# An antibody Fv against a HypC-family hydrogenase chaperone

The starting design is an antibody Fv whose loops lie across the β-strands of a HypC/HybG/HupF family hydrogenase formation chaperone from an unclassified Cellulomonas. All structures and outcomes here are computed predictions, untested by experiment.

Target: MCLGEVGRVVELRRGGWARVHTADRTVAVSLVTLDAPVEVGDWVVMHAGFALDRLSVAEAQDALALRAGLSPAATAAPRTPLEGSA

Starting design: VH: QVQLQQSAAELARPGASVKMSCKASGYTSTSSAIHWVKQRPGQGLEWIGYIVLKDGFTEYNQNFKDKTTLTADKSSSTAYMQLNSLTSEDSAVYYCARVSVETGFEYWGQGTLVTVSA VL: DIVLTQSPASLAVSLGQRATISCRASESVSILGDDFLNWFQQTPGQPPKLLIYGASNLASGVPARFSGSGSGTDFSLNIHPMEEDDTAMYFCQQFSGASDTFGGGTKLEIK

Predicted complex (target, then binder):
Amino acid sequence: MCLGEVGRVVELRRGGWARVHTADRTVAVSLVTLDAPVEVGDWVVMHAGFALDRLSVAEAQDALALRAGLSPAATAAPRTPLEGSA
Amino acid sequence: QVQLQQSAAELARPGASVKMSCKASGYTSTSSAIHWVKQRPGQGLEWIGYIVLKDGFTEYNQNFKDKTTLTADKSSSTAYMQLNSLTSEDSAVYYCARVSVETGFEYWGQGTLVTVSA
Amino acid sequence: DIVLTQSPASLAVSLGQRATISCRASESVSILGDDFLNWFQQTPGQPPKLLIYGASNLASGVPARFSGSGSGTDFSLNIHPMEEDDTAMYFCQQFSGASDTFGGGTKLEIK
Repeated sequence: MCLGEVGRVVELRRGGWARVHTADRTVAVSLVTLDAPVEVGDWVVMHAGFALDRLSVAEAQDALALRAGLSPAATAAPRTPLEGSA
Repeated sequence: QVQLQQSAAELARPGASVKMSCKASGYTSTSSAIHWVKQRPGQGLEWIGYIVLKDGFTEYNQNFKDKTTLTADKSSSTAYMQLNSLTSEDSAVYYCARVSVETGFEYWGQGTLVTVSA
Repeated sequence: DIVLTQSPASLAVSLGQRATISCRASESVSILGDDFLNWFQQTPGQPPKLLIYGASNLASGVPARFSGSGSGTDFSLNIHPMEEDDTAMYFCQQFSGASDTFGGGTKLEIK
């Protein structure tokens, strides 16, 4: 069984659909399985085209760090030293 | 009522860069991505990419990845697009658009004309 | 990327008659029964105006003489009856995947 993918909601669509960005792609995902509204910027775990659960920012950071532990290069990206300098 | 106000027309020389803006007002928190679209005179529409105002996340059409830079200032609800290394092929009207949850690309700015001439 | 092919490129229709514009996608723009295809009207010097969303839903403030149909890869925009104000360019647009794409456009005129 695969772990669910973690992604960030980037656009909401009618009919309970969202565009969700994962580590390497953006896909359409159904939100109909969630019990609460979702906003752009929210994190979800998804599988087989469905959002299985919402993640808090802290939960998303932990989930991404766990997945990045399997790939050392990805660990460096979430730790950008100049977040406030955009 | 969502409104998108774009910056004024630009006249530029080949090889230069221009930066244009798109200020959003009447926003709701559920739709914060600003999309950019190119239209050359008498031509169709080309999708460039988007930026999420909340955190600056971007995604680009691969054909524009080396040509364009999208940035945002979330405190002023303003998105920016910079075009680099201008050529005559970059002469176009550039639109910003915002997605409505129900209808998609419903809200469009008035466009910014960019003219590249020697 | 999904390529959208519109036909015809140009169409002239008598006042009061039916105009039909076709949009064909290189791969399905449907996800679990929902079609991610929009239609836009554009007059010269103006931004595009949304007419139809989700293949068949009329956008707010758009006259009922506009309608959309089709699913998957084959879509149509219908205008009946044709009126003078309908002279414009018409574009389809898909956003079912990572990138958005537009059809090449159809010029519609009164015959």

Binder residues carry H: or L: for the heavy or light chain, and target residues have no prefix. Numbering is sequential along each chain.

In CDR-H2, H:Tyr50, H:Val52 and H:Phe57 gather around Val10, while H:Asp55 pairs with Arg8. H:His35 hydrogen-bonds to Glu11, and CDR-H3 follows the strand from Glu11 to Arg14. CDR-L1 surrounds Trp17, and CDR-L3 meets Arg13, Arg19 and Thr26. This design is the first template, the running best from which each candidate is made and against which it is judged.

## Candidate 1

Changing H:Asp55 to Tyr, H:Ser100 to Trp and H:Val101 to Trp is predicted to be damaging. Tyrosine cannot replace the salt bridge to Arg8, and two indoles enter CDR-H3 where a compact valine lies against Leu12 and Arg13. Lost charge or crowding could be responsible, but the complex cannot be modelled reliably.

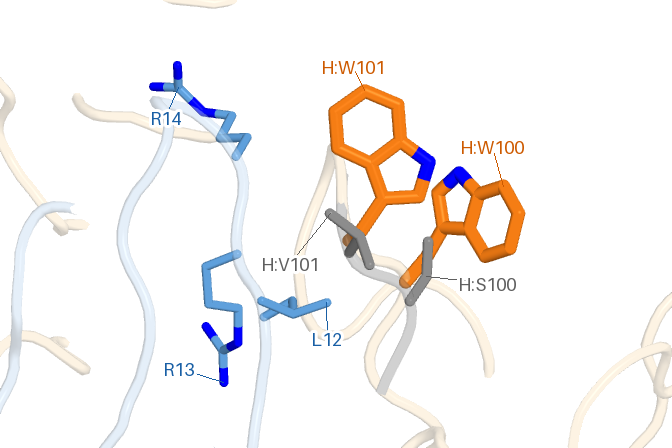
H:Val101 to Trp and H:Ser100 to Trp beside Leu12, Arg13 and Arg14, with old side chains gray, new ones orange and target residues blue. In every panel, a dashed line is a polar contact in that particular model; the text goes by what most predictions agree on, which may be fewer bonds.

## Candidate 2

H:Lys54 to Arg, H:Ser100 to Pro and L:Gly97 to Ser together are predicted to be damaging. In the template, the CDR-H2 lysine grazes Val40 and the CDR-L3 glycine bonds to Arg19 through its backbone. Adding proline and removing glycine both restrict the backbone, which may disturb the loops, though the candidate's placement is too uncertain to tell.

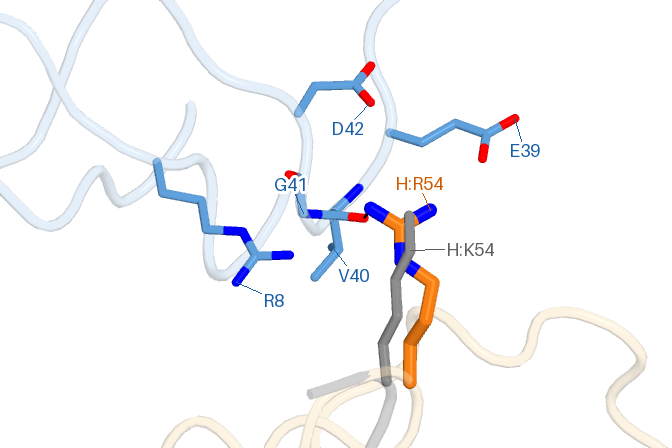
H:Lys54 to Arg near Arg8, Glu39, Val40 and Asp42.

## Candidate 3

The pair H:Lys54 to Gly and L:Phe95 to Trp is predicted to be tolerated, with no clear gain or loss. Glycine gives up only a marginal contact with Val40. In CDR-L3, tryptophan still rests against Arg13 but lacks phenylalanine's backbone hydrogen bonds to Arg13 and Arg19. The starting design remains the template.

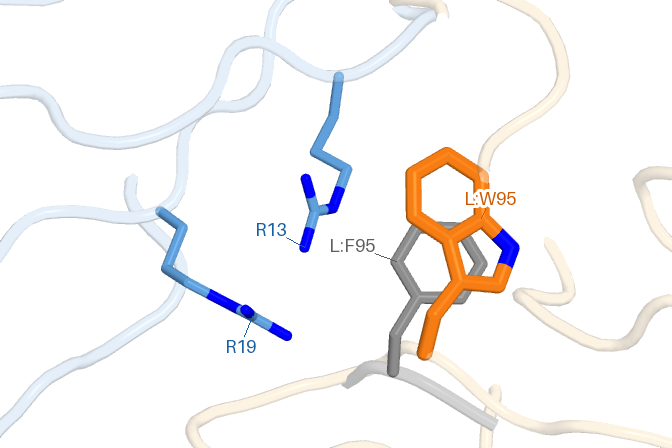
L:Phe95 to Trp beside Arg13 and Arg19.

## Candidate 4

Changing H:Gly104 to Asp and L:Leu32 to Gln is predicted to be advantageous. Where glycine makes no lasting contact, aspartate gives CDR-H3 a salt bridge to Arg13. In CDR-L1, glutamine keeps leucine's contacts with Trp17 and Phe50. The backbone hydrogen bond to Arg14 passes from H:Val101 to H:Glu102, and the valine leaves Arg13. The new charge pair is a plausible cause, although neither change is tested alone. Both enter the template.

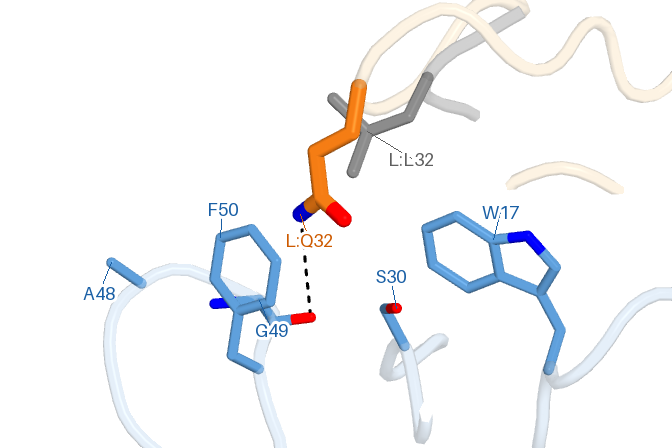
L:Leu32 to Gln among Trp17, Ser30, Ala48 and Phe50.

## Candidate 5

For H:Ser31 to Asn, H:Ala33 to Leu and L:Ile31 to His, the predicted effect is damaging. In CDR-H1, asparagine trades serine's Val40 contact for a hydrogen bond to the Leu12 backbone, and leucine stays against Glu11. Histidine, like isoleucine, meets Trp17, while L:Ala98 loses Thr26. A polar ring may suit the indole less well, but the contacts single out no cause.

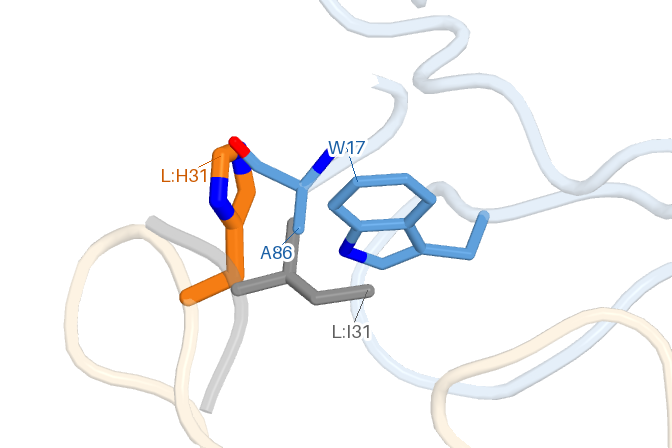
L:Ile31 to His near Trp17 and Ala86, with the old binder superimposed on the new pose.

## Candidate 6

Within CDR-H3, H:Ser100 to Pro with H:Thr103 to Asn is predicted to be damaging. Proline lies more firmly against Arg14 than serine does, and asparagine, like threonine, only brushes it. CDR-L1 gains contacts with Ala28 and Ala48, but H:Asp104 loses its salt bridge to Arg13 and H:Glu102 its backbone bond to Arg14. A reshaped loop may misplace these polar groups.

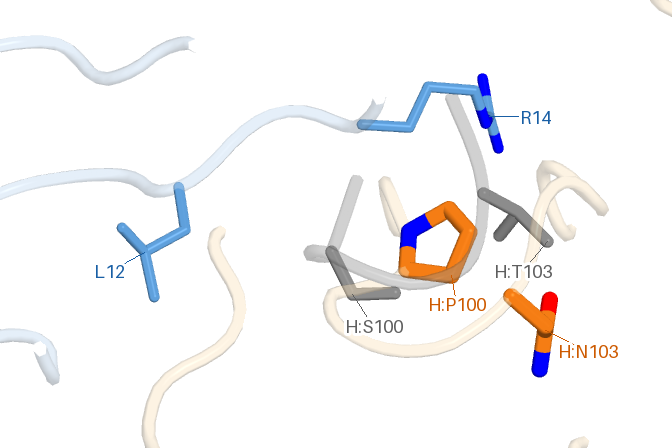
H:Ser100 to Pro and H:Thr103 to Asn beside Leu12 and Arg14.

## Candidate 7

In CDR-H2, H:Tyr50 to His and H:Val52 to Leu are predicted to be severely damaging. The template's tyrosine lies against Glu11 and Arg19, whereas the shorter histidine meets Val10. Leucine reaches Arg8 instead of skimming Val10 and Val40. The binder shifts, shedding other contacts with Glu11, Arg14 and Thr26, which suggests that side-chain size here helps set its orientation.

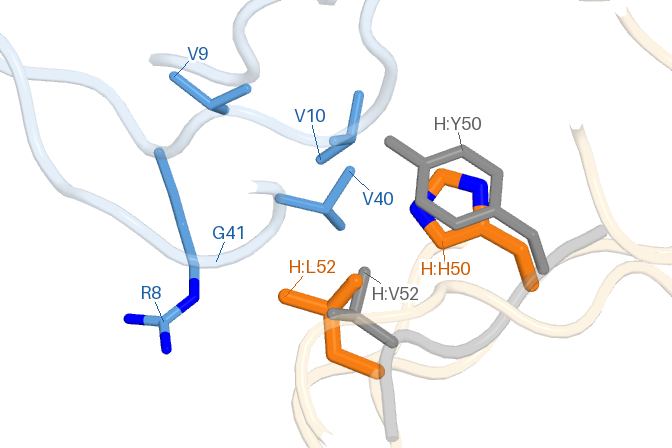
H:Tyr50 to His and H:Val52 to Leu near Arg8, Val10 and Val40, with the old binder superimposed on the new pose.

## Candidate 8

This candidate combines H:Val99 to Ala, L:Asp34 to Arg and L:Asp100 to Tyr, and is predicted to be highly damaging. It trims a CDR-H3 valine touching Glu11 and Arg13, replaces a CDR-L1 hydrogen-bond partner of Trp17, and removes a CDR-L3 salt bridge to Arg19. No dependable arrangement emerges, but added positive charge probably suits this arginine-rich face poorly.

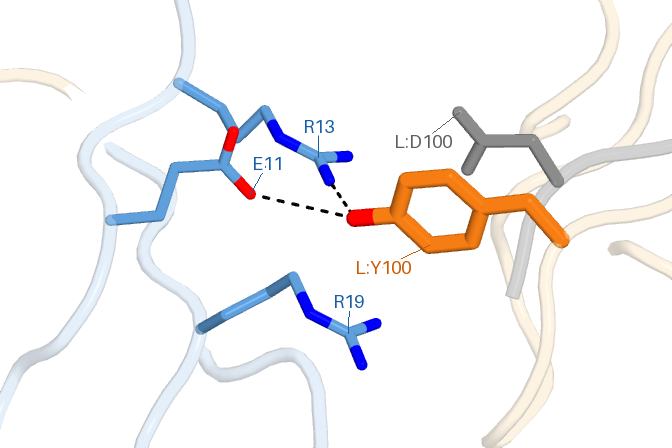
L:Asp100 to Tyr near Glu11, Arg13 and Arg19.

## Candidate 9

H:Glu59 to Arg with L:Asp34 to Phe is predicted to be strongly damaging. In the template, the CDR-H2 glutamate hydrogen-bonds to Thr26 and the aspartate to Trp17. Neither new side chain can accept a hydrogen bond, a possible explanation that the poorly defined complex cannot confirm.

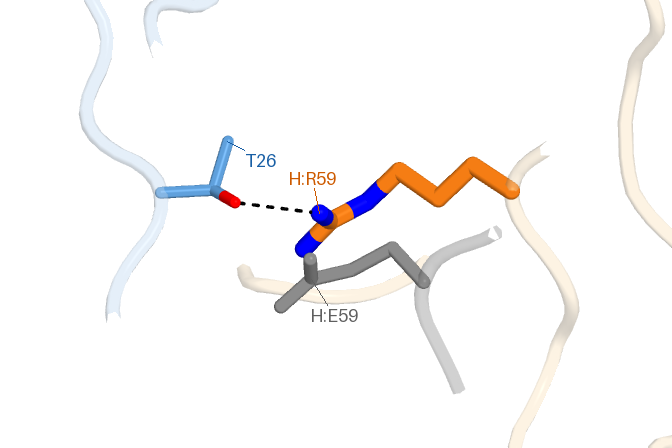
H:Glu59 to Arg beside Thr26.

## Candidate 10

Together, H:Phe57 to Ser, L:Asp34 to Phe and L:Ala98 to Leu are predicted to be severely damaging. Serine removes the ring covering Val10 and His21, and leucine adds bulk where CDR-L3 meets Thr26. The new contacts are uncertain. Every candidate lacking L:Asp34 fares badly, hinting that its bond to Trp17 matters, although other changes always accompany its loss.

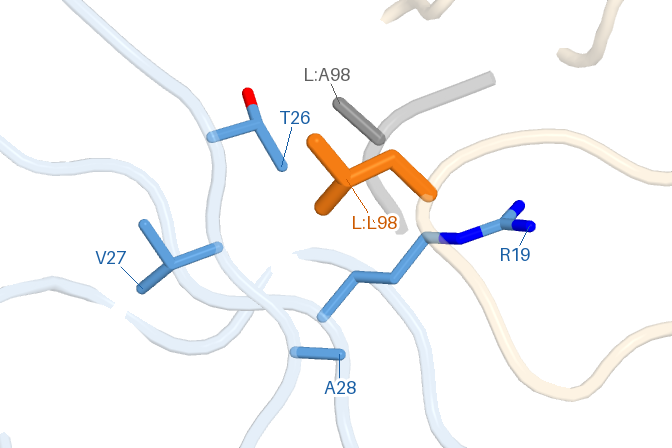
L:Ala98 to Leu near Arg19, Thr26, Val27 and Ala28.

## Candidate 11

The combination of H:Ser31 to Arg, L:Phe95 to Val and L:Asp100 to Ser is predicted to be advantageous. Arginine exchanges serine's Val40 contact for glancing ones with Leu12, Glu39 and Val40. Valine stays against Arg13 and adds a backbone hydrogen bond to it, while L:Ser100 gives up the salt bridge to Arg19. H:Val52 settles against Val10, and L:Asp35 replaces H:Glu102 in making a backbone bond to Arg14. Smaller CDR-L3 side chains may let the main chain approach the arginines more comfortably. All three changes join the template.

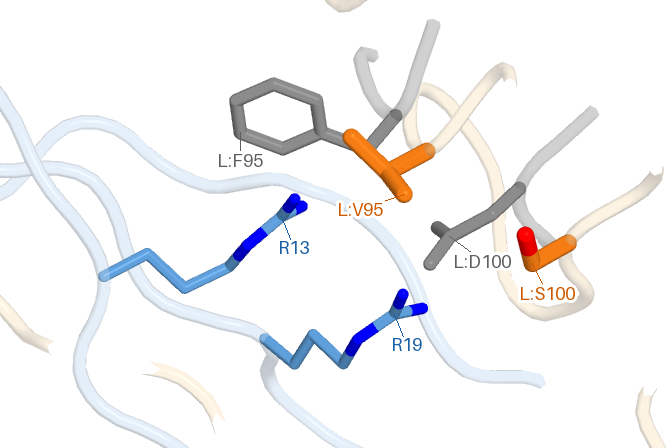
L:Phe95 to Val and L:Asp100 to Ser beside Arg13 and Arg19.

## Candidate 12

Changing H:Phe105 to Gln, H:Glu106 to Asp and L:Ala98 to Ser is predicted to be highly damaging. Of the original residues, only the alanine steadily engages the target, touching Thr26 and bonding to Arg19 through its backbone. The others may support CDR-H3 from within, but there is no trustworthy model of the complex to show this.

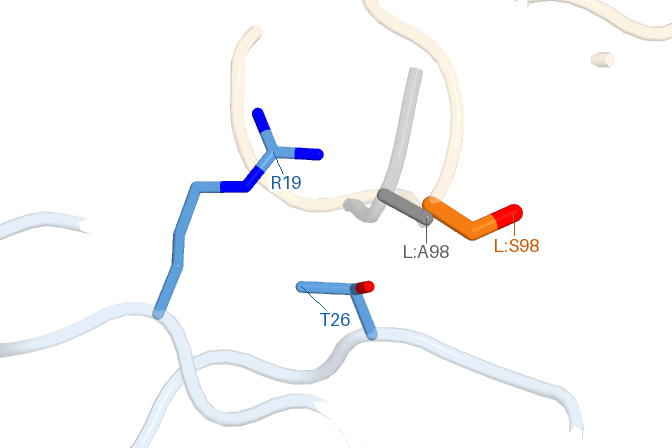
L:Ala98 to Ser beside Arg19 and Thr26.

## Candidate 13

H:Phe105 to Gln, now paired with L:Ser30 to Asn in CDR-L1, is predicted to be severely damaging. Neither original residue holds the target, and the binder finds no convincing placement, so contacts offer no explanation. The change shared with candidate 12 suggests a structural role for phenylalanine at the base of CDR-H3, where hydrophobic residues commonly help join the variable domains.

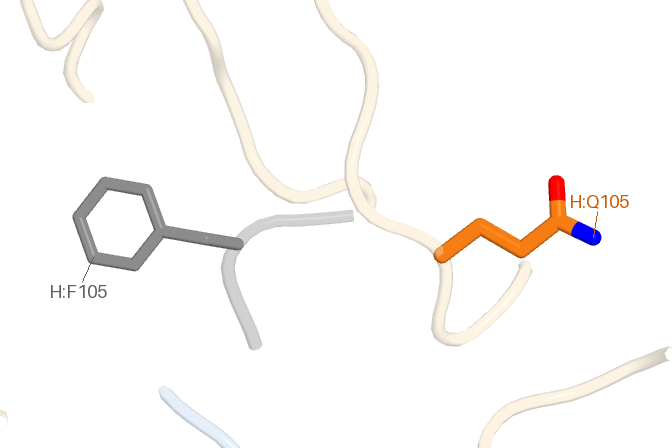
H:Phe105 to Gln, with the candidate superimposed on the template's pose and no target residue near enough to draw.

## Candidate 14

With H:Thr103 to Glu, H:Asp104 to Glu and L:Val95 to Tyr, the result is predicted to be damaging. H:Glu103 loses threonine's faint contact with Arg14, while H:Glu104 bridges to Arg14 as well as Arg13. Tyrosine keeps valine's contacts and adds hydrogen bonds to Glu11 and Arg19, but L:Ala98 leaves Thr26. The richer network does not explain the outcome; crowding or the cost of burying polar groups might.

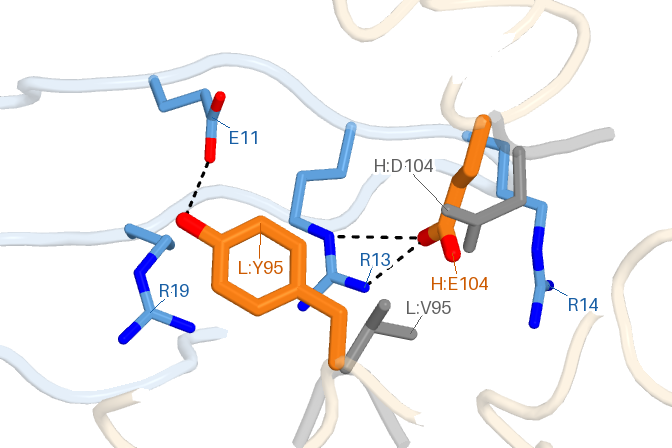
L:Val95 to Tyr and H:Asp104 to Glu among Glu11, Arg13, Arg14 and Arg19.

## Candidate 15

H:Tyr50 to Phe, L:Ile31 to Val and L:Ser96 to Tyr are jointly predicted to be damaging. The first two preserve contact with Val10 and Trp17, respectively. The new tyrosine leans on Ala28, which serine hardly reaches, and makes a backbone bond to Arg19. Its bulk may displace CDR-L3, since L:Val95 loses Arg13 and L:Ala98 loses Thr26.

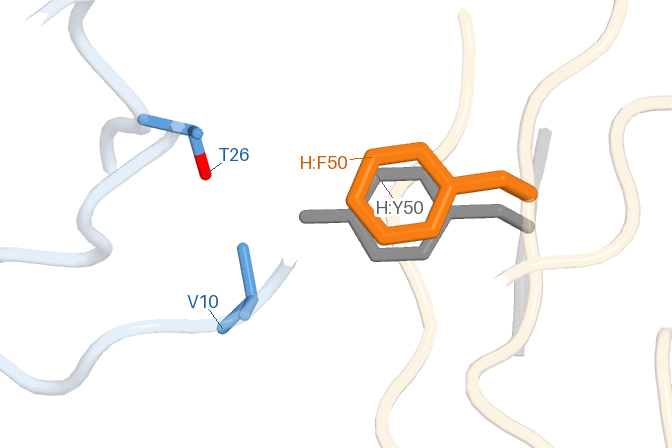
H:Tyr50 to Phe near Val10 and Thr26.

## Candidate 16

Lengthening three side chains, H:Val52 to Met, H:Val101 to Gln and L:Ala98 to Gln, is predicted to be strongly damaging. Methionine keeps Val10 and adds Val40, and H:Gln101 stays against Leu12. L:Gln98 retains the Arg19 bond but now reaches Arg25 and the Thr26 backbone. L:Val95 again parts from Arg13, so extra reach may come at the expense of the loop's fit.

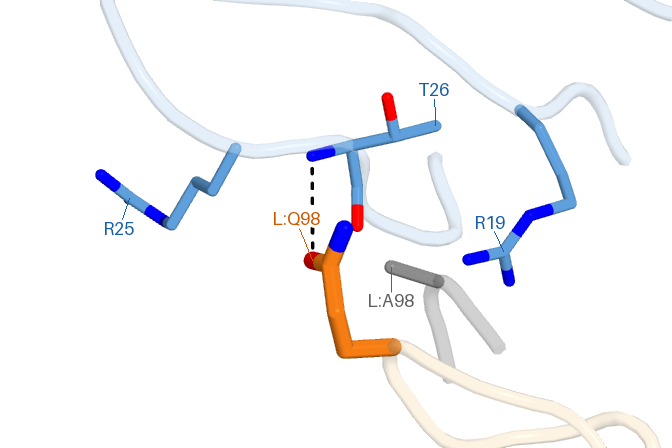
L:Ala98 to Gln beside Arg19, Arg25 and Thr26.

## Candidate 17

Reverting L:Val95 to Phe and L:Ser100 to Asp is predicted to be highly damaging. Aspartate forms salt bridges with Arg13 and Arg19, and the backbone bond at L:95 moves from Arg13 to Arg19. Despite some gains elsewhere, H:Val52 loses Val10, H:Val99 loses Glu11 and L:Asp35 loses Arg14. Because H:Arg31 remains, this comparison points to the light-chain pair as the source of candidate 11's advantage, without separating the two.

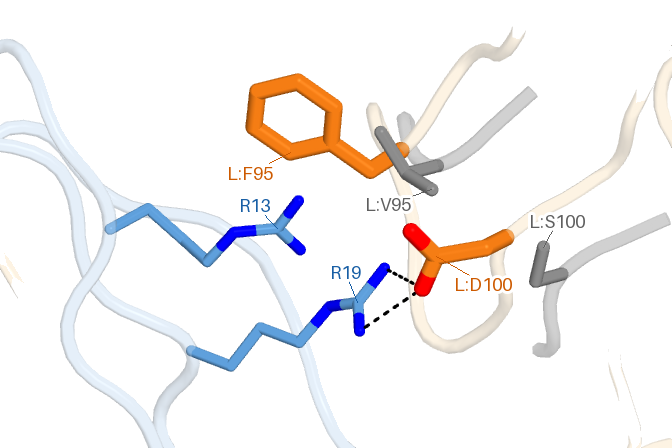
L:Val95 to Phe and L:Ser100 to Asp beside Arg13 and Arg19.

## Candidate 18

L:Val95 to Phe and L:Ser100 to Asp, joined by L:Ala98 to Ser, are predicted to be severely damaging. Aspartate again pairs with Arg13 and Arg19. Phenylalanine touches Arg13 and serine touches Thr26, but both positions lose their backbone hydrogen bonds. H:Val52 also leaves Val10, and L:Gln32 leaves Trp17. Even a further salt bridge, from H:Glu106 to Arg14, appears unable to compensate.

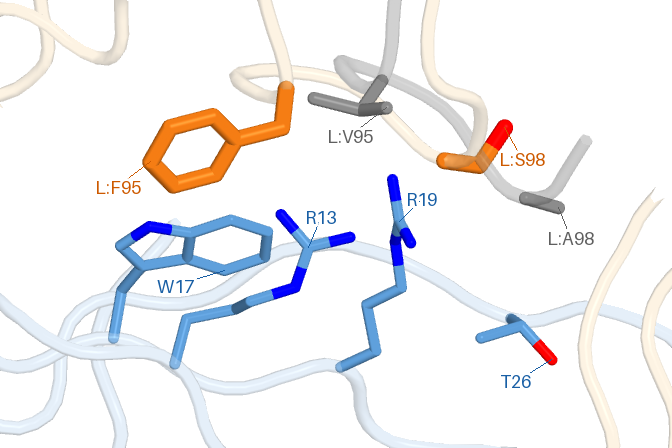
L:Val95 to Phe and L:Ala98 to Ser among Arg13, Trp17, Arg19 and Thr26.

## What the target favors

The best design is candidate 11, predicted to be far better than the start, with moderate confidence in its modelled interface. It carries H:Ser31 to Arg, H:Gly104 to Asp, L:Leu32 to Gln, L:Phe95 to Val and L:Asp100 to Ser.

Final design: VH: QVQLQQSAAELARPGASVKMSCKASGYTSTRSAIHWVKQRPGQGLEWIGYIVLKDGFTEYNQNFKDKTTLTADKSSSTAYMQLNSLTSEDSAVYYCARVSVETDFEYWGQGTLVTVSA VL: DIVLTQSPASLAVSLGQRATISCRASESVSIQGDDFLNWFQQTPGQPPKLLIYGASNLASGVPARFSGSGSGTDFSLNIHPMEEDDTAMYFCQQVSGASSTFGGGTKLEIK

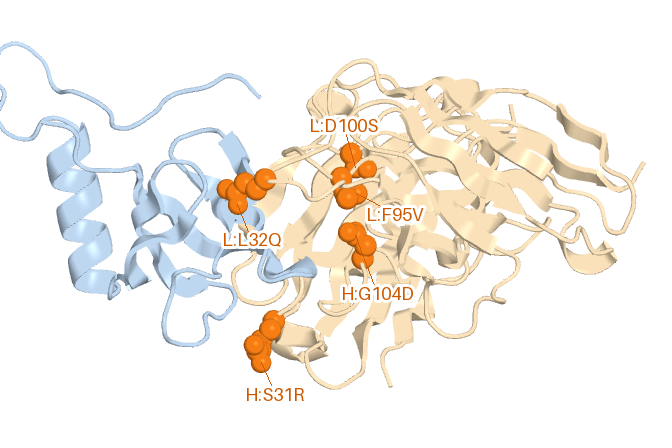
The final complex, with the target pale blue, the binder pale orange and side chains that differ from the start as orange spheres.

The predictions favor nonpolar cover for Val10 and Trp17. Aromatic H:Tyr50 and H:Phe57 join compact H:Val52 at the former, while L:Ile31 and L:Phe36 meet the latter alongside L:Gln32. Polar partners border these patches: H:Asp55 for Arg8, H:His35 for Glu11, H:Glu59 for Thr26 and L:Asp34 for Trp17.

At the central arginines, the predictions favor a short acid at H:104 facing Arg13 and small side chains in CDR-L3. L:Val95, L:Gly97 and L:Ala98 hold Arg13 and Arg19 through backbone hydrogen bonds, with neutral L:Ser100 nearby.

They disfavor restoring phenylalanine at L:95 together with aspartate at L:100. More tentatively, since the changes come in groups, they disfavor enlarging CDR-L3 side chains, removing the bordering acids, placing proline or tryptophan at H:100, and making H:Phe105 polar. On this surface, extra salt bridges appear to be a poor exchange for a close fit of the loops.